# Nanobody mutations at the interface with RsfS

The target was the ribosomal silencing factor RsfS from Succinivibrionaceae.

Target sequence: MTNQAIIENITSAIEDIKGRDISVIDVRETSDVADYYMICTGTSTRHTTAIAEKVSESLHRSGIRTYGIEGEKSGDWVLLDAGSVILHVMIPQARDDYQLEKLYTA

Starting nanobody, numbered sequentially like the target: EVQLVESGGGLVQAGGSLGLSCSASGLTNPIIFMGWYRQAPGKQREFVARIGEGGGARYADTVKGRFTISRDNAKNTVYLQMNSLKPEDTAVYYCSSTDILGLQYWGQGTLVTVSS

Predicted starting complex, target first:
């Protein structure tokens, strides 16, 4: 499965459940962990968790393997490991506090 | 400052087993992944395994079924149990941690030599 296909699947799933402010960051030159980071905003800790679960289900239906969801207990920052693509789902405060895009868009 | 310290490397005969461990200290941000990479002489460093805080593990195809990664979150320690070792597994094994910002930290490496 190509990175583009994975990114498109994740984007669609986020949009279907009303996730906001989707960013896609190419980290191939700066990270050994993944090829892309994706970031989106959920409106509440329950919504961030729901976004991650919806995305995980959508990837599974498409035959794309995932390796776990982290951060579900708090929901402020939920992470889905899709292997070559890492999805970060954050409430607005967490997204403002960490500003991951700035770290990788220099 | 962040420090990762590996231990457990050594010489082992083919078919044998070896356990590696790695402790992290000085962490300033939450850690999302801990893992292992390896580098044989004259080759590029390659991924071996990683594990998230929740226990989800990913393995390189070359080690699946033979290696097991585990993690003690309270101790910030990651383990790699290596079974059914082959001469091709000979390498310096590096511990890595990845924080929530995506920054990677590396240990000094521990040599594993598998003799035929």
């Amino acid at each position: 499965m190509t990175n583009q296909a994975i990114i498109e699947n994740i984007t669609s799933a986020i949009e279907d459940i009303k996730g906001r402010d989707i960013s896609v960051i190419d980290v191939r030159e700066t990270s050994d962990v993944a090829d892309y980071y994706m970031i989106c905003t959920g409106t509440s800790t329950r919504h961030t968790t729901a976004i991650a679960e919806k995305v995980s289900e959508s990837l599974h239906r498409s035959g794309i393997r995932t390796y776990g969801i982290e951060g579900e207990k708090s929901g402020d920052w939920v992470l889905l490991d899709a292997g070559s693509v890492i999805l970060h789902v954050m409430i607005p405060q967490a997204r403002d506090d960490y500003q991951l895009e700035k770290l990788y868009t220099a | 400052e962040v420090q990762l310290v590996e231990s457990g490397g050594g010489l082992v005969q083919a078919g044998g087993s070896l356990g590696l461990s790695c402790s992290a200290s000085g962490l300033t941000n939450p850690i999302i992944f801990m893992g292992w990479y390896r580098q044989a002489p004259g080759k590029q460093r390659e991924f071996v395994a990683r594990i998230g805080e929740g226990g989800g593990a990913r393995y390189a195809d070359t080690v699946k079924g033979r290696f097991t990664i585990s993690r003690d979150n309270a101790k910030n320690t990651v383990y790699l149990q290596m079974n059914s070792l082959k001469p091709e597994d000979t390498a310096v094994y590096y511990c890595s941690s990845t924080d929530i910002l995506g920054l990677q930290y590396w240990g000094q490496g521990t040599l594993v030599t598998v003799s035929s």

All structures were computer models, and all effects on binding were predicted from the modelled interfaces rather than measured.

## The loops facing target Glu70, Tyr67 and Trp77

Mutating the binder's glycine 54 to serine, in CDR2, was predicted to boost binding over the starting design. Gly54 had hydrogen-bonded to target Glu70 through its backbone. Serine kept that bond and added a side-chain bond to the same residue, probably because a hydroxyl suits the nearby carboxylate. This mutant became the current lead.

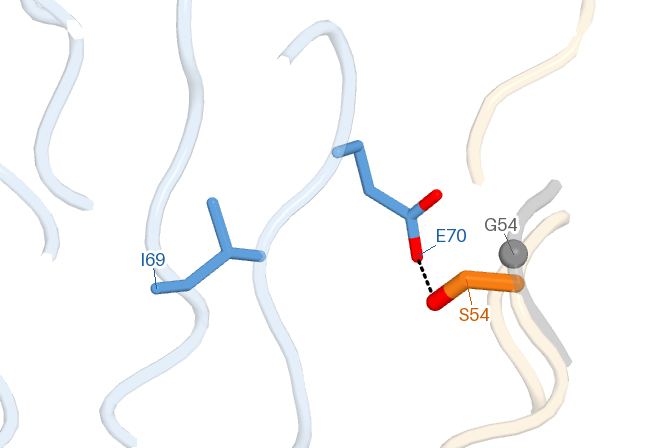
Glycine 54 to serine beside target Ile69 and Glu70, with the old residue in gray, the new side chain in orange and target residues in blue. These views use one predicted model apiece and draw its polar contacts as dashes; only those that persist from model to model count as bonds in the text.

With isoleucine 100 to arginine, in CDR3, predicted affinity increased. Isoleucine had rested against target Trp77. Arginine did too, and also hydrogen-bonded to the tryptophan's backbone, while binder Leu101 gained contact with target Leu103. A long side chain with a polar tip seemed able to serve both purposes, and Arg100 joined Ser54 in the current lead.

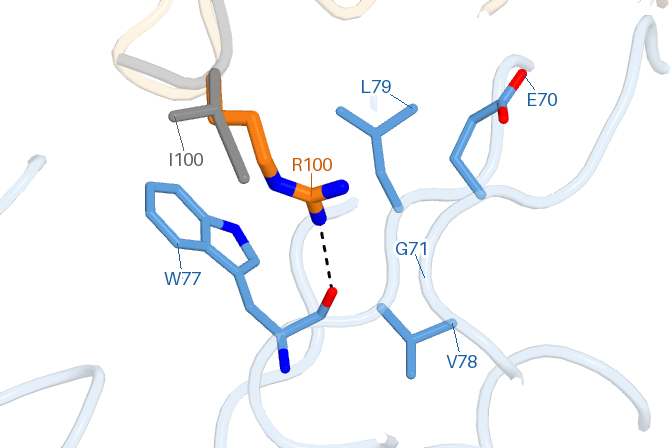
Isoleucine 100 to arginine, with target Glu70, Trp77 and Leu79.

Glycine 56 to aspartate, in CDR2, gave a far poorer predicted binder and was dropped. Glycine had only grazed target Tyr67. Aspartate pressed against target Tyr67 and Gly68 but brought its negative charge close to target Glu70. Repulsion may have contributed, as may the loss of glycine's backbone freedom.

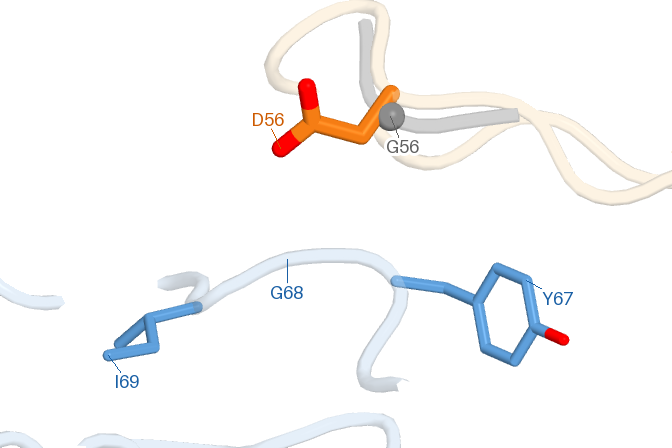
Glycine 56 to aspartate, with target Tyr67, Gly68 and Ile69.

Predicted binding was weaker for arginine 100 to asparagine. The shorter side chain only brushed target Trp77 and made no hydrogen bond to its backbone. Polarity without reach appeared insufficient, so Arg100 stayed.

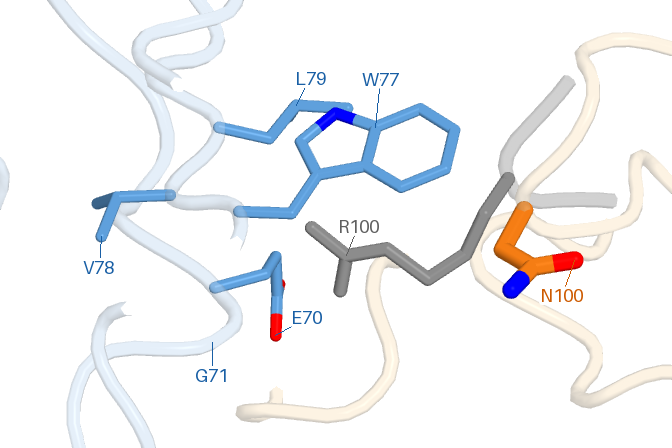
Arginine 100 to asparagine, with target Glu70, Trp77 and Leu79.

## CDR3 beside target Tyr104

Changing the binder's leucine 103 to arginine left predicted affinity about the same. Leucine had made marginal contact with target Tyr104, and arginine found no lasting partner, suggesting that this position contributed little. The current lead kept leucine.

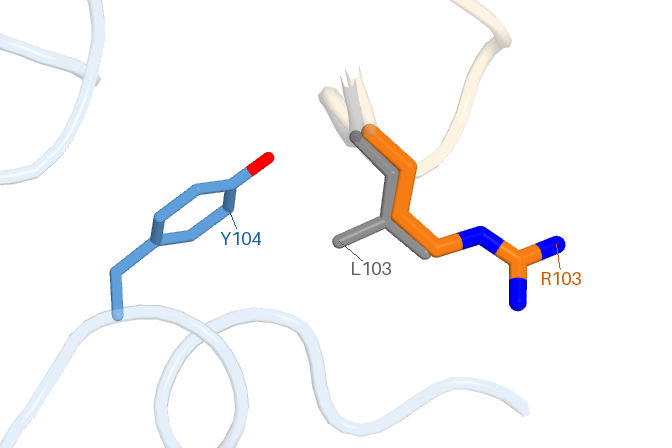
Leucine 103 to arginine near target Tyr104.

Glycine 102 to tyrosine was predicted to diminish binding. Glycine's backbone had hydrogen-bonded to target Tyr104. Tyrosine gave up that bond but lay against target Tyr37, Ile86, His88 and Tyr104, and hydrogen-bonded to His88. Meanwhile, binder Leu101 lost contact with target Trp77, and binder Gln104 no longer nestled against target Asp32. The large ring may have fitted only by displacing its neighbors, and it was not retained.

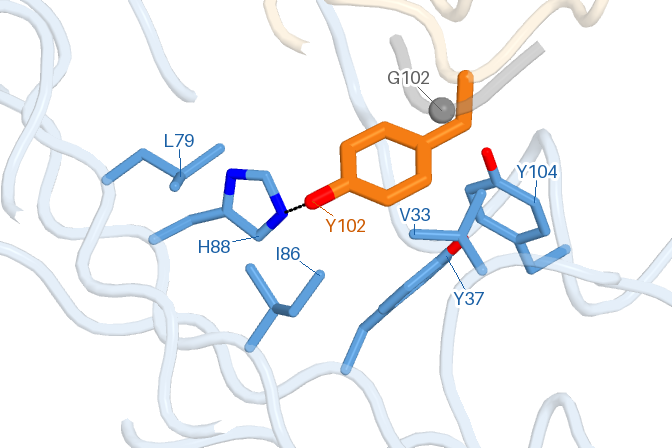
Glycine 102 to tyrosine, with target Tyr37, Ile86, His88 and Tyr104.

## From target Asp81 to Trp77 and Tyr67

For arginine 50 to histidine, in CDR2, predicted binding was much weaker. Arginine had formed a salt bridge with target Asp81 and hydrogen bonds to the backbone of target Val33 and Gly83. Histidine made only a hydrogen bond to Asp81. Being shorter and mostly uncharged, it probably could not support this network, and Arg50 remained.

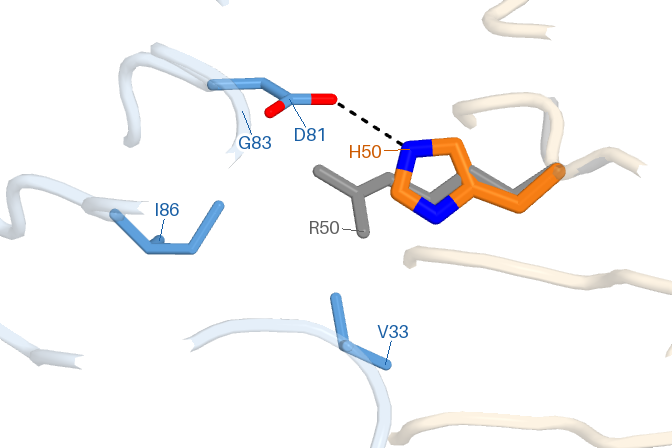
Arginine 50 to histidine, with target Val33, Asp81 and Gly83.

Serine 54 to lysine made a poorer predicted binder than the current lead. Lysine preserved the backbone hydrogen bond to target Glu70, leaned against that residue and formed a salt bridge with target Glu72, but serine's side-chain bond was gone. An ion pair at the end of a flexible chain may have been worth less than the compact hydroxyl bond. Serine was kept.

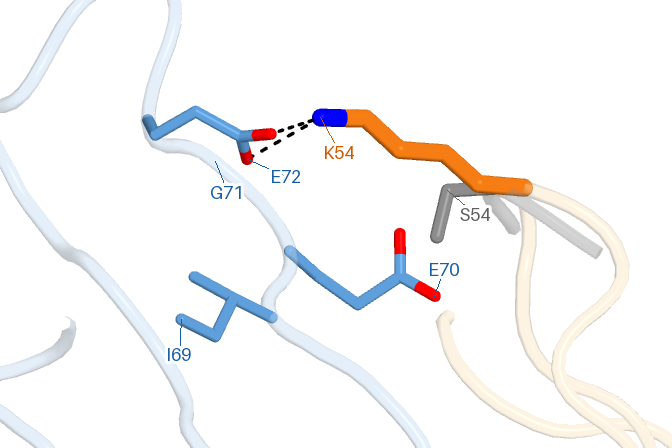
Serine 54 to lysine, with target Glu70, Gly71 and Glu72.

Predicted affinity decreased sharply with arginine 100 to serine. The mutant could not be placed reliably against the target, so its contacts were unknown. Losing arginine's grip on target Trp77 was a plausible cause, in line with the asparagine result, and the current lead was unchanged.

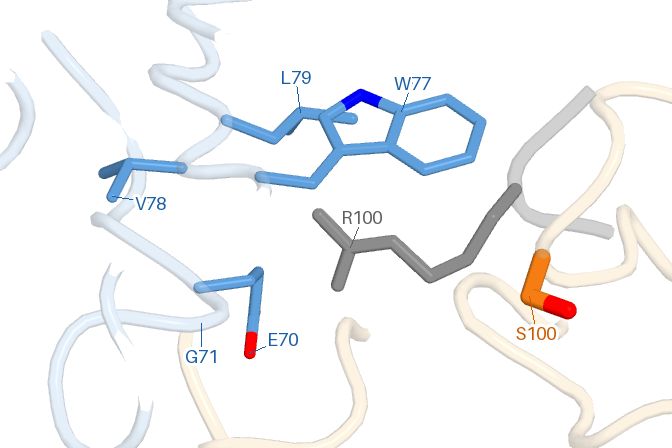
Arginine 100 to serine, laid onto the earlier design's pose, with target Glu70, Trp77 and Leu79.

Alanine 57 to serine, in CDR2, made no appreciable difference to predicted binding. Both residues merely skimmed target Tyr67, and the hydroxyl found no partner on the target. Alanine stayed.

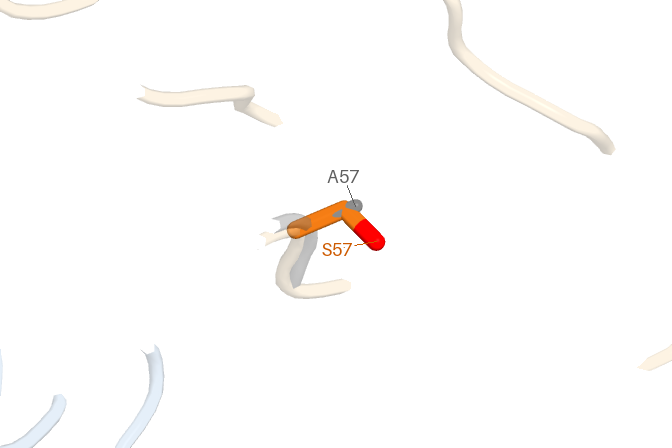
Alanine 57 to serine, with no target residue close enough to be drawn.

The arginine 58 to leucine mutant, also in CDR2, was a comparable predicted binder and was not adopted. Arginine had lain against target Tyr67 and Gly83, whereas leucine reached only Tyr67. Binder Arg50 gained contact with target Val33, and binder Lys64 no longer sat near the like charge of target Arg65. These changes may have balanced out.

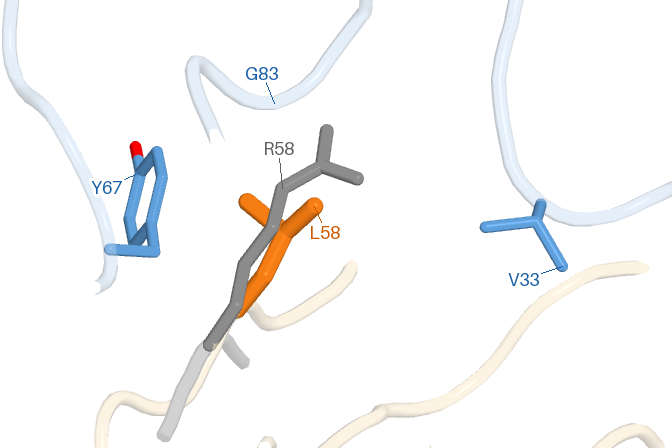
Arginine 58 to leucine, with target Val33, Tyr67 and Gly83.

## Around target Asp32, Val33 and Tyr37

Replacing the binder's glutamine 104 with phenylalanine, in CDR3, was predicted to diminish binding greatly. Both side chains sat against target Asp32 and Val33, but only glutamine hydrogen-bonded to the Asp32 backbone. A bulky nonpolar ring probably suited this charged loop poorly, so glutamine was retained.

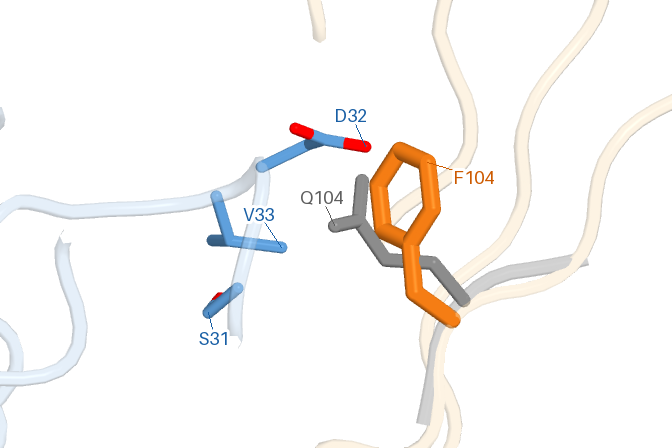
Glutamine 104 to phenylalanine, with target Ser31, Asp32 and Val33.

With glycine 102 to serine, predicted affinity held roughly steady. Serine touched target Tyr37 and Tyr104, and a side-chain hydrogen bond to Tyr104 replaced glycine's backbone bond. The exchange appeared to be even, and the current lead kept glycine.

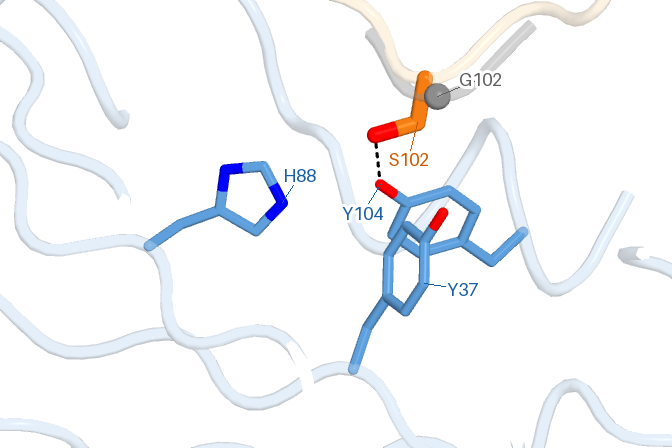
Glycine 102 to serine, with target Tyr37, His88 and Tyr104.

Predicted binding was essentially unchanged by glutamine 104 to asparagine, which was not carried forward. Asparagine lacked the hydrogen bond and made only faint contact with target Asp32 and Val33, while the binder's framework Tyr37 stopped resting against Asp32. The contacts did not explain this tolerance. It did suggest that phenylalanine's penalty came from its bulk or nonpolar character more than from the missing bond.

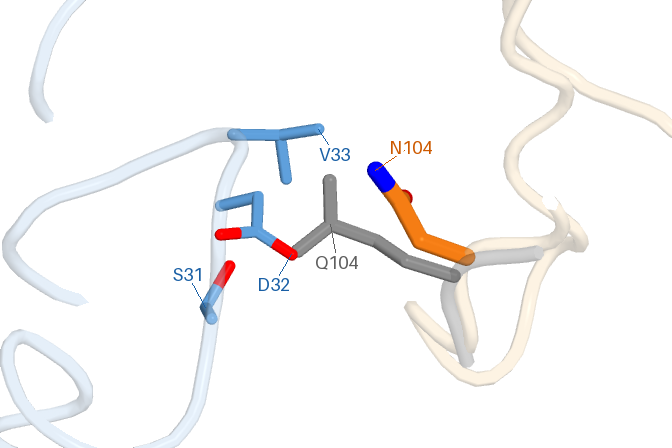
Glutamine 104 to asparagine, with target Ser31, Asp32 and Val33.

Phenylalanine 33 to methionine, in CDR1, produced a much poorer predicted binder. The ring had spanned target Val33, Leu79, Asp81 and Ile86, while methionine touched only Asp81. Its thin, flexible chain apparently could not cover the hydrophobic residues, and Phe33 stayed.

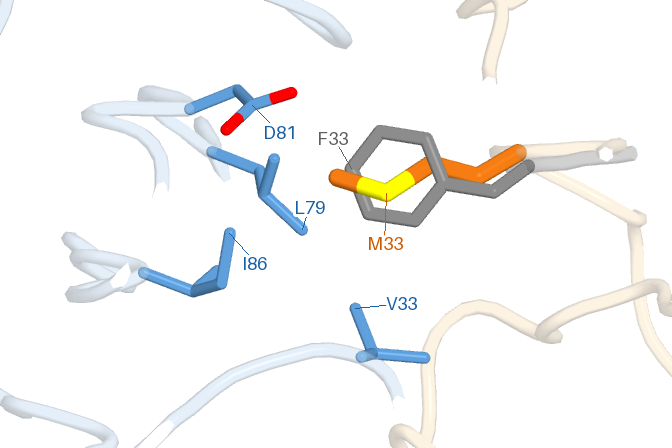
Phenylalanine 33 to methionine, with target Val33, Leu79, Asp81 and Ile86.

## Target Tyr67 and the surface around Ile86

Predicted affinity decreased with glycine 56 to arginine. Where glycine had grazed target Tyr67, arginine lay against target Tyr67 and Gly68, and binder Leu103 gained contact with target Leu103. The added contacts did not account for the decline. Since both charges fared worse here, the loop may have needed glycine's small size or flexibility, and glycine was kept.

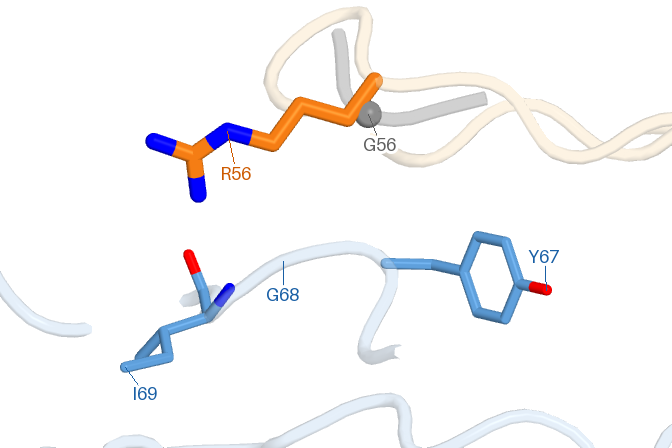
Glycine 56 to arginine, with target Tyr67, Gly68 and Ile69.

For glycine 102 to leucine, predicted binding was much stronger. Leucine lost glycine's backbone hydrogen bond to target Tyr104 but settled against target Tyr37, Leu79, Ile86 and His88, and binder Ile32 gained contact with target Glu70. A medium-sized nonpolar side chain seemed to fill a space that serine left largely empty, without the disturbance seen with tyrosine. This mutant became the current lead.

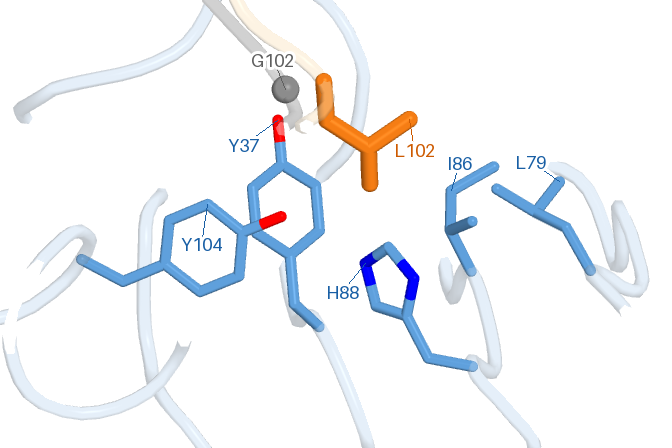
Glycine 102 to leucine, with target Tyr37, Leu79, Ile86 and His88.

Alanine 57 to threonine was about neutral for predicted binding and was not adopted. Alanine had skimmed target Arg65 and Tyr67, and threonine skimmed only Tyr67. As with serine, the side chain seemed too peripheral to matter.

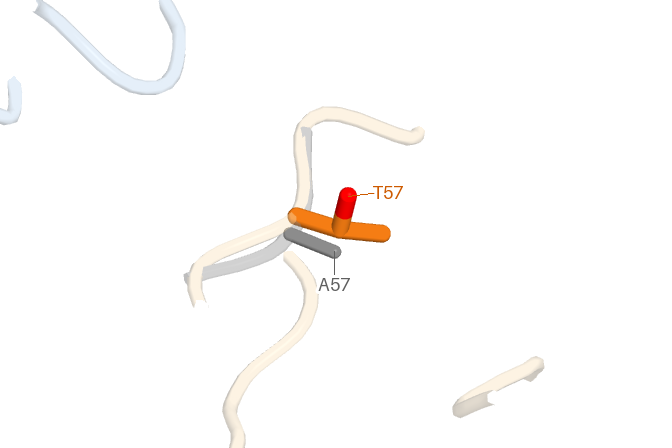
Alanine 57 to threonine, with no target residue close enough to be drawn.

## The complete interface

The best design combined glycine 54 to serine, isoleucine 100 to arginine and glycine 102 to leucine. It was a far better predicted binder than the starting nanobody, and its interface was modelled with confidence.

Final sequence: EVQLVESGGGLVQAGGSLGLSCSASGLTNPIIFMGWYRQAPGKQREFVARIGESGGARYADTVKGRFTISRDNAKNTVYLQMNSLKPEDTAVYYCSSTDRLLLQYWGQGTLVTVSS

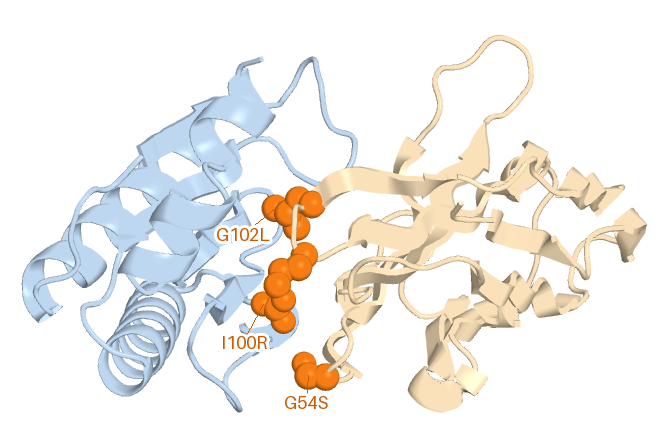
The final complex, with the target in pale blue, the binder in pale orange and the side chains that differ from the start as orange spheres.

The predictions favored nonpolar coverage of the target surface around Leu79 and Ile86, with an aromatic ring at binder position 33 and a medium-sized aliphatic side chain at 102. Around that core they favored well-placed polar groups: binder Arg50 for target Asp81 and the nearby backbone, a small hydroxyl at 54 for target Glu70, and the long Arg100 for target Trp77. Binder Gln104 and Asn104 served about equally well beside target Asp32.

Binder Leu101 lay against target Trp77, Tyr98 and Leu103, and the framework's Tyr37, Arg45 and Trp106 gathered around target Asp32, although these binder residues were never varied. Binder positions 57, 58 and 103 tolerated the substitutions tried without predicted gain.

The predictions argued against shortening binder Arg50 or Arg100, exchanging the ring at 33 for a flexible chain, placing aromatic bulk at 102 or 104, using lysine at 54, or replacing Gly56 with a residue of either charge. Extra contacts alone did not ensure stronger predicted binding, and the favored side chains appeared to be those whose size and chemistry both matched their site.